Changes to a nanobody facing a mixed-charge site on a DUF4136 domain-containing protein

The target was a DUF4136 domain-containing protein from a Verrucomicrobiales bacterium, and the binder was a nanobody. The site posed a problem of mixed charge. The target's acidic residues Glu93, Asp126, Asp141 and Asp143 lay close to its basic residues Lys98, Arg144 and Arg147, with Met96 offering a small greasy patch among them. A side chain that suited one neighbour could therefore repel the next. All structures and outcomes described here were computed by a prediction model, and none has been tested at the bench. Both chains are numbered sequentially from their first residue.

Target sequence: MKTLLCALLLTATLGCQSGSARVEQLFGGPQTMAALRAPDSTLAWRTSAKFAVKEGTETKGKLADYVILNGPVPVKESISTAIAGLLKKDIYEWNMAKGCEPIPGVAIEYTKGGDKLLIFFCFECDILLTYLNSKRVGGEDFDRIHRALAIEVKKIFTNDPAIQKL

Starting nanobody sequence: QVQLVESGGGLVQPGGSLRLSCAASGILDNIESMGWYRQAPGKQRELVARSKNRGGTNYADSVKGRFTISRDNDKSTVYLQMNSLKPEDTAVYYCNIRRSDPETGEVTESWGQGTQVTVSS

Predicted structure:
Amino acid sequence: MKTLLCALLLTATLGCQSGSARVEQLFGGPQTMAALRAPDSTLAWRTSAKFAVKEGTETKGKLADYVILNGPVPVKESISTAIAGLLKKDIYEWNMAKGCEPIPGVAIEYTKGGDKLLIFFCFECDILLTYLNSKRVGGEDFDRIHRALAIEVKKIFTNDPAIQKL
Amino acid sequence: QVQLVESGGGLVQPGGSLRLSCAASGILDNIESMGWYRQAPGKQRELVARSKNRGGTNYADSVKGRFTISRDNDKSTVYLQMNSLKPEDTAVYYCNIRRSDPETGEVTESWGQGTQVTVSS
């Protein structure tokens, strides 16, 4: 372990977490990062929050804490890989208080070896939420990759007017 | 292509207030967000507040409740209202605009030259 700081470098280093380690924790730990890197399968859904769904709107069940509007849709390996490539980089702005209650419109699930990494995306306020085996493990801002993610997500839901407007 | 001009910095006593302004000009298409960063001597530049064009504001934990980011109606100017200032807030404050390429999604960041804020008794 190396530091370039003053005489108190060891205490600062002990309190710091590397960007790579923080990304791993966002997605549930190093084992779950394997699901991003080399999934057995990838599925996507259109979703919403229960409080945002008008009465009388048909939903197709729940996915973790959110309701399903449509899906699942299998995600092609090239699209799955592109999205994972964006997510696994340290693009996050850590230690920020978020001022948005997310209403995620898209969920993507990476599955490997019995583990299901489920990621919800709210493109209205650029918040993602991560679940490992239906248990919430993280959430961060994806503002830095909003456009790149939207480009890939449009390839999944080609006939969805709301997604095509991203 | 984008120019950012900050103003409103200065010297203030602890507990005081300042209002920073940043006027943006040039090509302002495809804006993702506008924000304020700060850099104290010997430290890395850190994000202070971000106003996202699609909604939401984010604040560093160290300034939440004391600082407020806001924008005017035409979204060419962003403000940072800084209240209850502390010596730890002393830094050069930079305005930032984040734009994206509509075809590739690649992000371009533009920065102002900065305005000094000094909180000292």

In the starting model, the binder's second loop carried much of the contact. Its Arg50 paired with Glu93 of the target, its Lys52 with Asp141, and its backbone at Thr57 and Tyr59 bonded to the target's backbone at Gly99 and Ala97. From the first loop, Glu32 paired with Arg147. From the third, Arg98 reached Glu93 and Asp143, while Glu109 held Arg144. This design was the first lead.

The first mutant combined R50Y and V107E. Arg50 had formed a salt bridge with Glu93, and Val107, in the third loop, had rested against Arg144. The pair of changes was worth a look because it was predicted to impair binding, and the lead was kept. Tyr50 now lay against Met96 and Asp143, and Glu107 stayed against Arg144 without a modelled salt bridge. The likely reason was the lost positive charge opposite Glu93, though V107E was not tested separately.

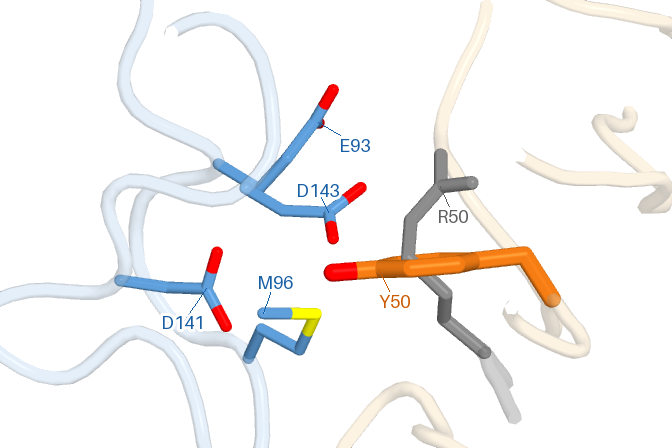
Close-up of R50Y near Glu93, Met96, Asp141 and Asp143 of the target, with the old side chain in gray, the new one in orange and the target's residues in blue. In every panel, a dashed line is a polar contact in that particular model; the text follows the consensus of the predictions, so the two can differ.

The next mutant carried Y59F and T104P. Tyr59 had bonded through its backbone to that of Ala97, and Thr104, in the third loop, had only come near Ala148 and Ile151. The predicted interface was likely far worse than that of the current lead, which stood. The model settled on no reliable pose, so contacts could not explain the loss. Proline restricts the backbone, which may have disturbed the loop.

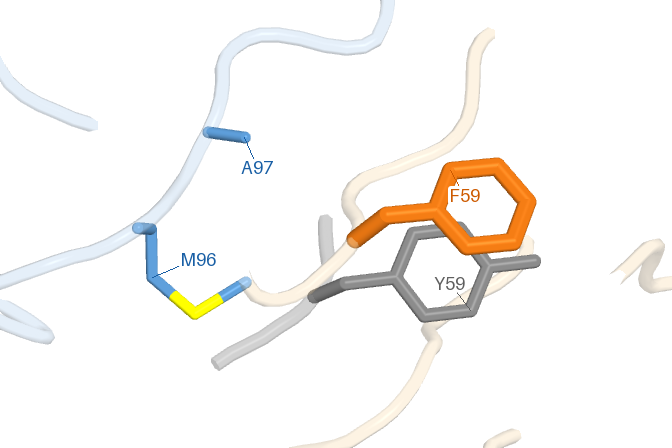
Close-up of Y59F near Met96 and Ala97 of the target.

R54N and G55A then altered neighbouring positions in the second loop. Arg54 had hydrogen-bonded to His146 and lain against it, close to the like-charged Arg147; Gly55 had sat loosely near Glu124. With both changes, the complex was predicted to form far less readily, and neither was kept. The binder shifted on the target, leaving Asn54 in slight contact with Arg147 and Lys165. Ser33 lost its hydrogen bond to Asp143, and Lys52 its bond to the backbone of Cys125. Asparagine was probably too short to replace arginine's contacts, but the share of each change remained unknown.

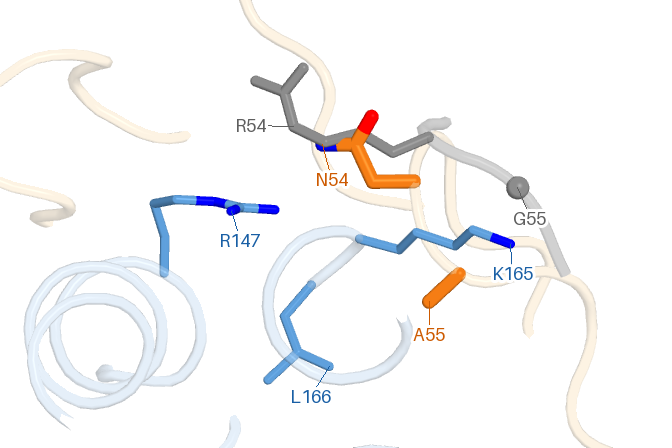
Close-up of R54N and G55A, with the old binder laid onto the new pose, near Arg147, Lys165 and Leu166 of the target.

R50Q and R54N came next, at the two arginines that had contacted Glu93 and His146 respectively. Predicted binding deteriorated, and the current lead was unchanged. Gln50 gained a hydrogen bond to Asp143, but Asn54 made only slight contact with Phe123 and Glu124, and the binder again shifted. Removing two positive charges beside an acidic surface probably cost more than the new bond returned.

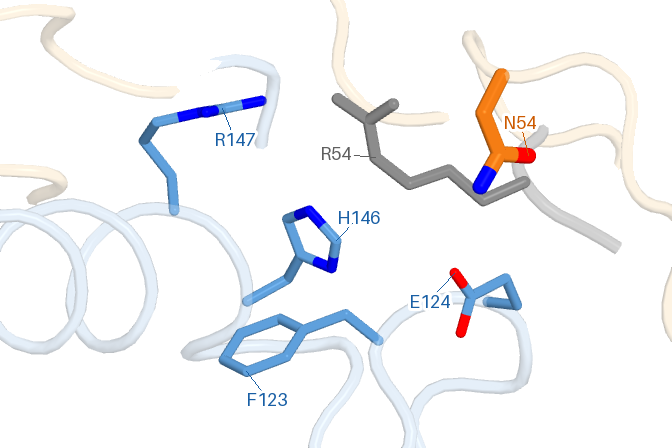
Close-up of R54N near Phe123, Glu124, His146 and Arg147 of the target.

G55R and G105S were then combined. Gly55 had lain near Glu124, and Gly105, in the third loop, had come close to Arg147, Ala148 and Ile151 without firm contact. The pair was predicted to be a large loss for binding, and the lead stayed in place. With no dependable pose, neither change could be blamed from its contacts.

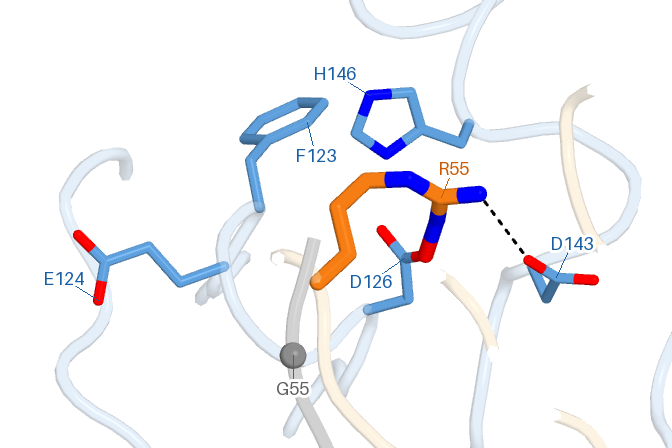
Close-up of G55R near Phe123, Glu124, Asp126, Asp143 and His146 of the target.

Y59L and G105K followed, the first at the residue whose backbone met Ala97, the second at the glycine beside Arg147. This mutant was worth a look because it was predicted to impair binding severely; it was not carried forward. Leu59 kept the backbone bond, and Lys105 lay against Arg147 and Ile151. Arg50 even gained a salt bridge with Asp143. A lysine against Arg147 set two positive charges together, which may have contributed to the loss.

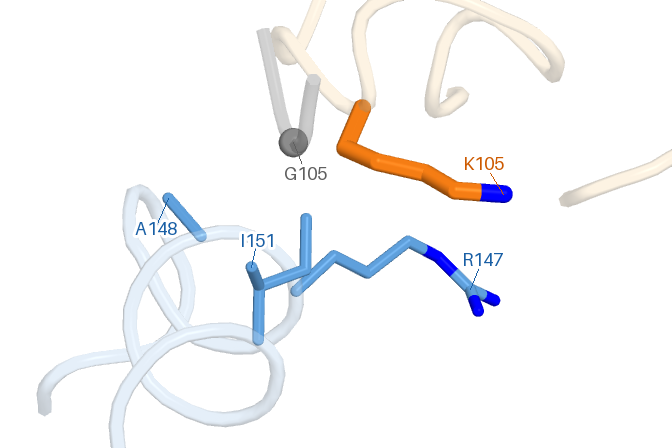
Close-up of G105K near Arg147, Ala148 and Ile151 of the target.

G105L tested that glycine alone, again starting from its loose approach to Arg147, Ala148 and Ile151. The predicted interface was likely far worse than the current lead's, and the lead was retained. No trustworthy pose emerged. Since this was a single change, the loss belonged to it, and the added bulk was the likeliest cause.

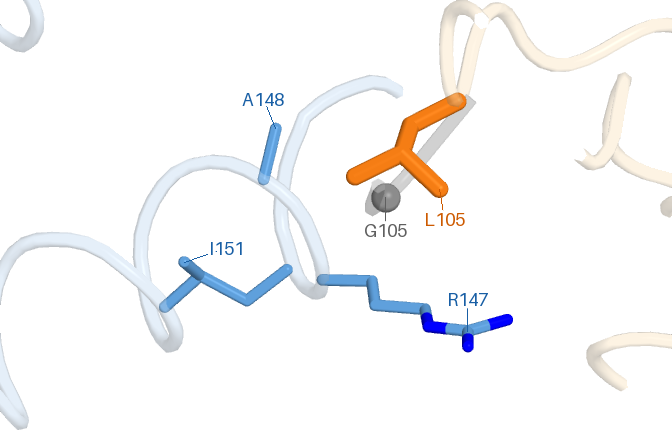
Close-up of G105L near Arg147, Ala148 and Ile151 of the target.

D101T replaced an acidic residue of the third loop that had come near Arg147. The mutant complex was expected to form less readily, so the lead did not change. Thr101 made no steady contact with the target. Elsewhere, Lys52 gained a salt bridge with Asp126, but Ser33 lost its bond to Asp143 and Asn58 its packing on Met96. Losing a negative charge near Arg147 may have played a part.

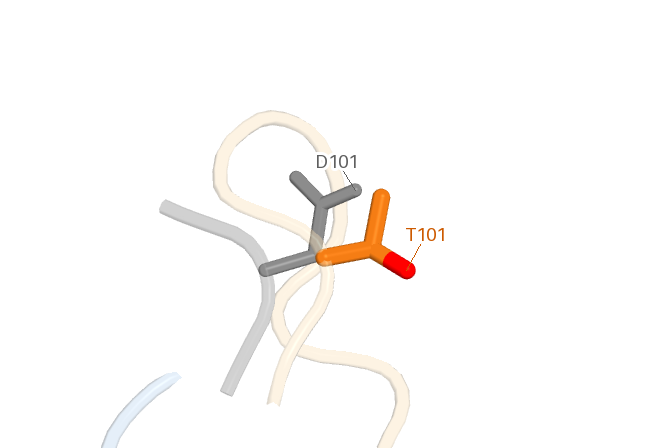
Close-up of D101T, with no target residue close enough to be drawn.

R98K and S100N also fell in the third loop. Arg98 had paired with both Glu93 and Asp143 and lain along Arg144, while Ser100 had rested on Arg147. Predicted binding deteriorated greatly, and both changes were dropped. The model gave no pose worth reading. As lysine keeps the positive charge, charge alone did not account for the result.

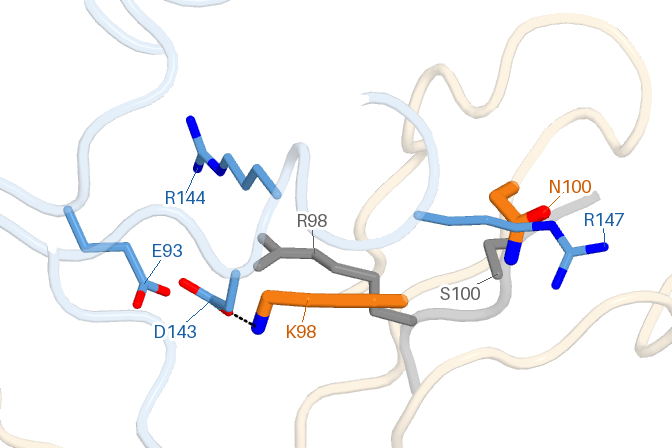
Close-up of R98K and S100N near Glu93, Asp143, Arg144 and Arg147 of the target.

R54Q and G105D joined the arginine that had bonded to His146 with the glycine near Arg147. Together they were predicted to be a large loss for binding, and the current lead remained. Once more no pose could be relied on, so the contacts offered no explanation and the two effects could not be separated.

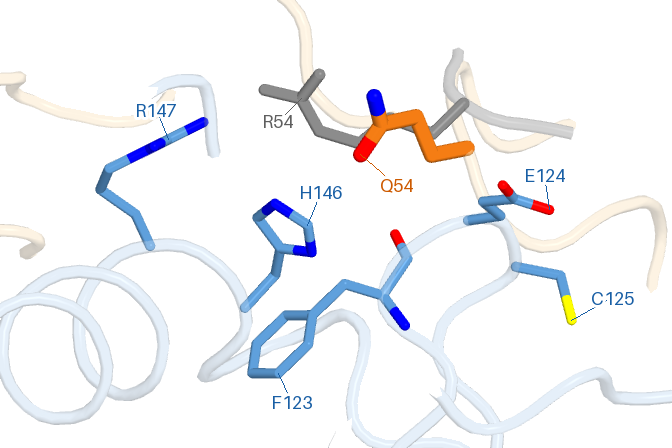
Close-up of R54Q, laid onto the earlier design's pose, near Phe123, Glu124, Cys125, His146 and Arg147 of the target.

S100E put an acid where a small serine had rested against Arg147. The change was worth a look because it was predicted to impair binding, and it was not adopted. Glu100 did form a salt bridge with Arg147, but Glu32 lost its own and drew near Asp126, a like charge. Arg98 also lost its pairing with Asp143. The new acid probably displaced an existing partner of Arg147 rather than adding to it.

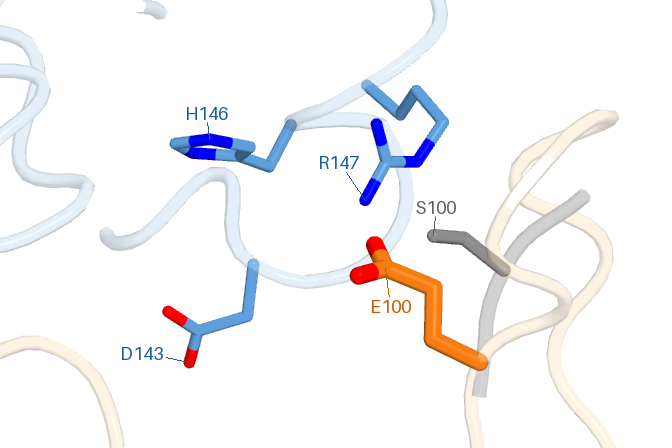
Close-up of S100E near Asp143, His146 and Arg147 of the target.

K52I removed a lysine from the second loop that had paired with Asp141, lain against Asp143 and bonded to the backbone of Cys125. The mutant's interface was likely far worse than that of the current lead, which was kept. Ile52 only skimmed Asp143, and the binder shifted, with Arg50 now pairing with Asp143 but sitting close to Lys98. An uncharged, greasy side chain was probably a poor substitute among these acids.

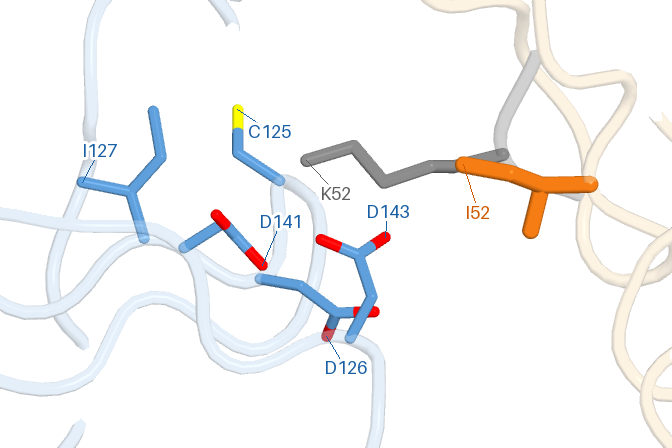
Close-up of K52I near Cys125, Asp126, Ile127, Asp141 and Asp143 of the target.

N58Q and G105Q were tried together. Asn58, in the second loop, had lain against Met96 and Lys98 and hydrogen-bonded to Asp141; Gly105 had again only approached the target. The complex was predicted to form far less readily, and neither change was retained. The pose was too uncertain to interpret, and the contribution of N58Q stayed open.

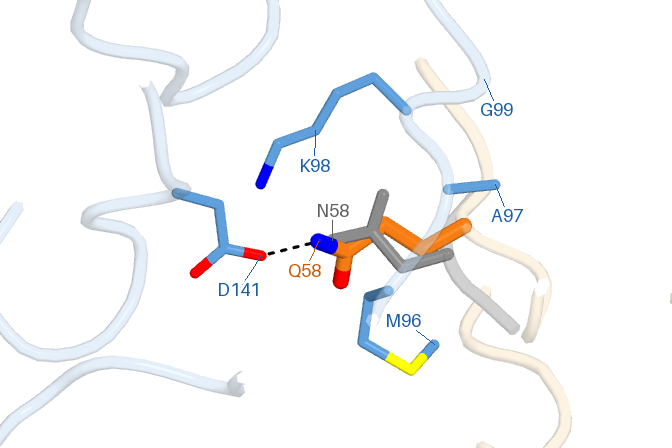
Close-up of N58Q near Met96, Ala97, Lys98, Gly99 and Asp141 of the target.

R50T returned to the partner of Glu93 as a single change. Predicted binding deteriorated, and the lead stood. Thr50 made only slight contact with Glu93. Lys52 gained a salt bridge with Asp143 but gave up its bond to the backbone of Cys125. The simplest inference was that a short, neutral side chain could not replace arginine's charge opposite Glu93.

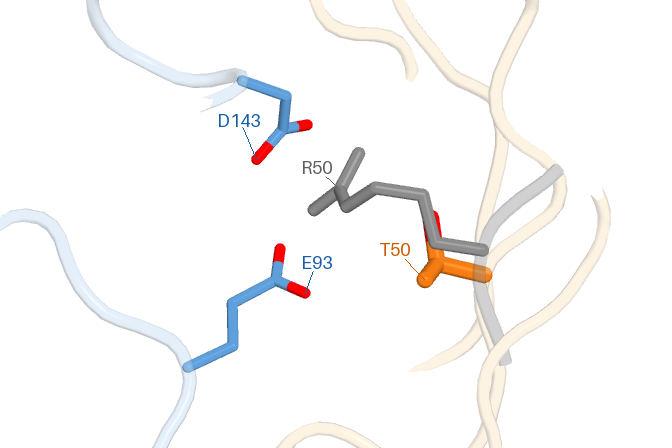
Close-up of R50T near Glu93 and Asp143 of the target.

N58K changed the asparagine that had touched Met96 and Lys98 and bonded to Asp141. It was predicted to be a gain for binding, and this mutant became the current lead. Lys58 formed salt bridges with Glu93, Asp141 and Asp143 and kept its packing on Met96. Glu32 lost its salt bridge with Arg147, and Ser33 its bond to Asp143. A positive charge among three acids probably outweighed those losses.

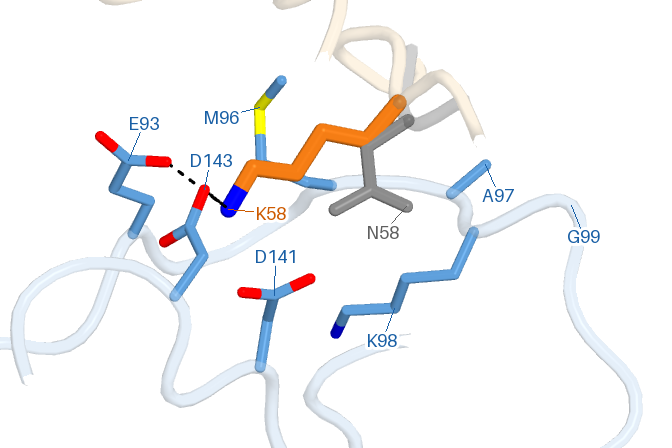
Close-up of N58K near Glu93, Met96, Ala97, Lys98, Gly99, Asp141 and Asp143 of the target.

Y59S was made on the N58K lead, at the tyrosine whose backbone bonded to that of Ala97. It was worth a look because it was not expected to move binding appreciably, and it was not carried forward. Ser59 kept the same backbone bond, which suggested that the tyrosine side chain contributed little.

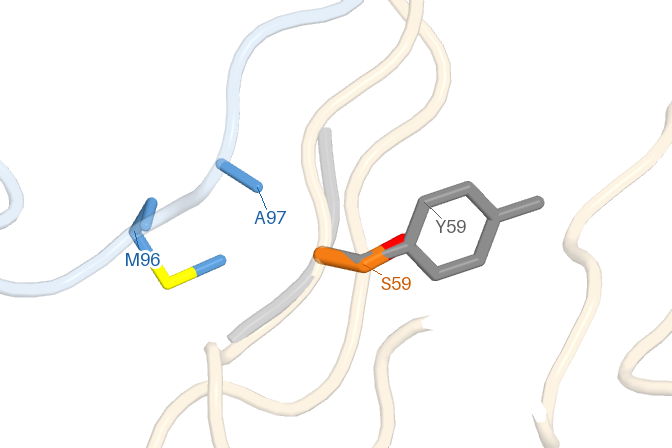
Close-up of Y59S near Met96 and Ala97 of the target.

G55R and Y59Q were then added to the N58K lead. Gly55 had no steady contact there, and Tyr59 held Ala97 through its backbone. The predicted interface was likely better than that of the current lead, and the mutant replaced it. Arg55 paired with Asp126, hydrogen-bonded to His146 and lay against Glu124. Arg54 gave up its own contacts with Asp126 and His146, while Glu32 regained its salt bridge with Arg147. Gln59 kept the backbone bond. The new positive charge near Asp126 and Glu124 was a plausible source of the gain, but G55R was not isolated.

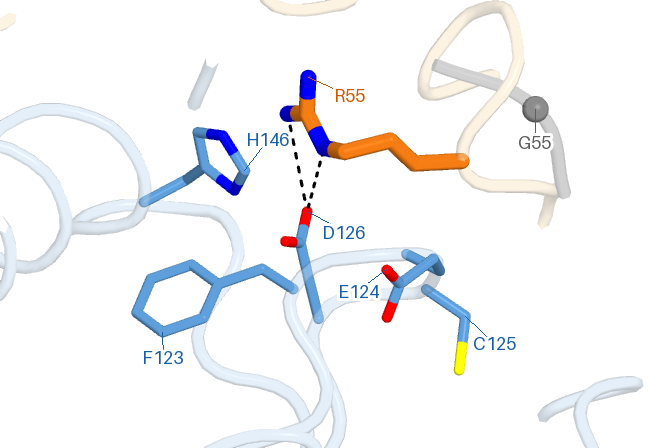
Close-up of G55R near Phe123, Glu124, Cys125, Asp126 and His146 of the target.

The best design overall was this last mutant, carrying G55R, N58K and Y59Q relative to the start.

Best nanobody sequence: QVQLVESGGGLVQPGGSLRLSCAASGILDNIESMGWYRQAPGKQRELVARSKNRRGTKQADSVKGRFTISRDNDKSTVYLQMNSLKPEDTAVYYCNIRRSDPETGEVTESWGQGTQVTVSS

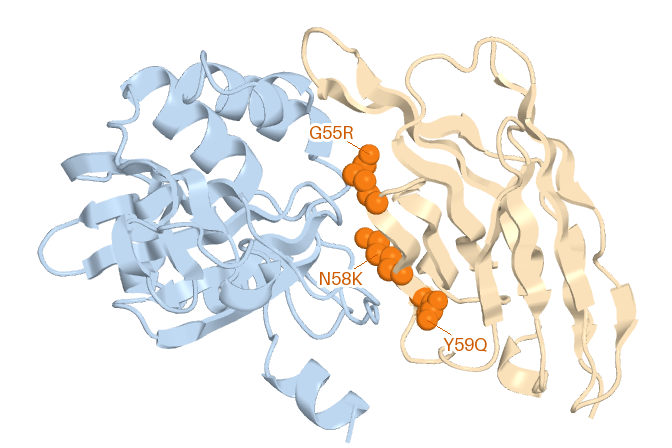
The whole final complex, with the target in pale blue, the binder in pale orange and the side chains that differ from the start as orange spheres.

Taken together, the predictions favored a binder whose second loop set positive side chains against the target's acids. Arginine at position 50 suited Glu93: threonine alone was worse there, and tyrosine and glutamine were worse in combinations. Lysine at 52 suited Asp141 and Asp143, and isoleucine did badly. Lysine at 58 was the clearest gain, since it was tested alone. Arginine at 55 looked useful near Asp126, with some doubt, because it succeeded beside Y59Q and N58K but failed beside G105S. Position 59 appeared to work through its backbone, so its side chain could vary.

In the third loop, the predictions favored leaving Gly105 bare. Leucine failed there alone, and serine, lysine, aspartate and glutamine all appeared in mutants that fared far worse. Asp101 and Ser100 were also best left as they were, since a new acid at 100 competed with Glu32 for Arg147. Arg54, Arg98 and Thr104 were changed only in company, so keeping them is the cautious choice rather than a proven need. The broader lesson was to add charge where an opposing charge lacks a partner, and to check which existing contacts the newcomer displaces.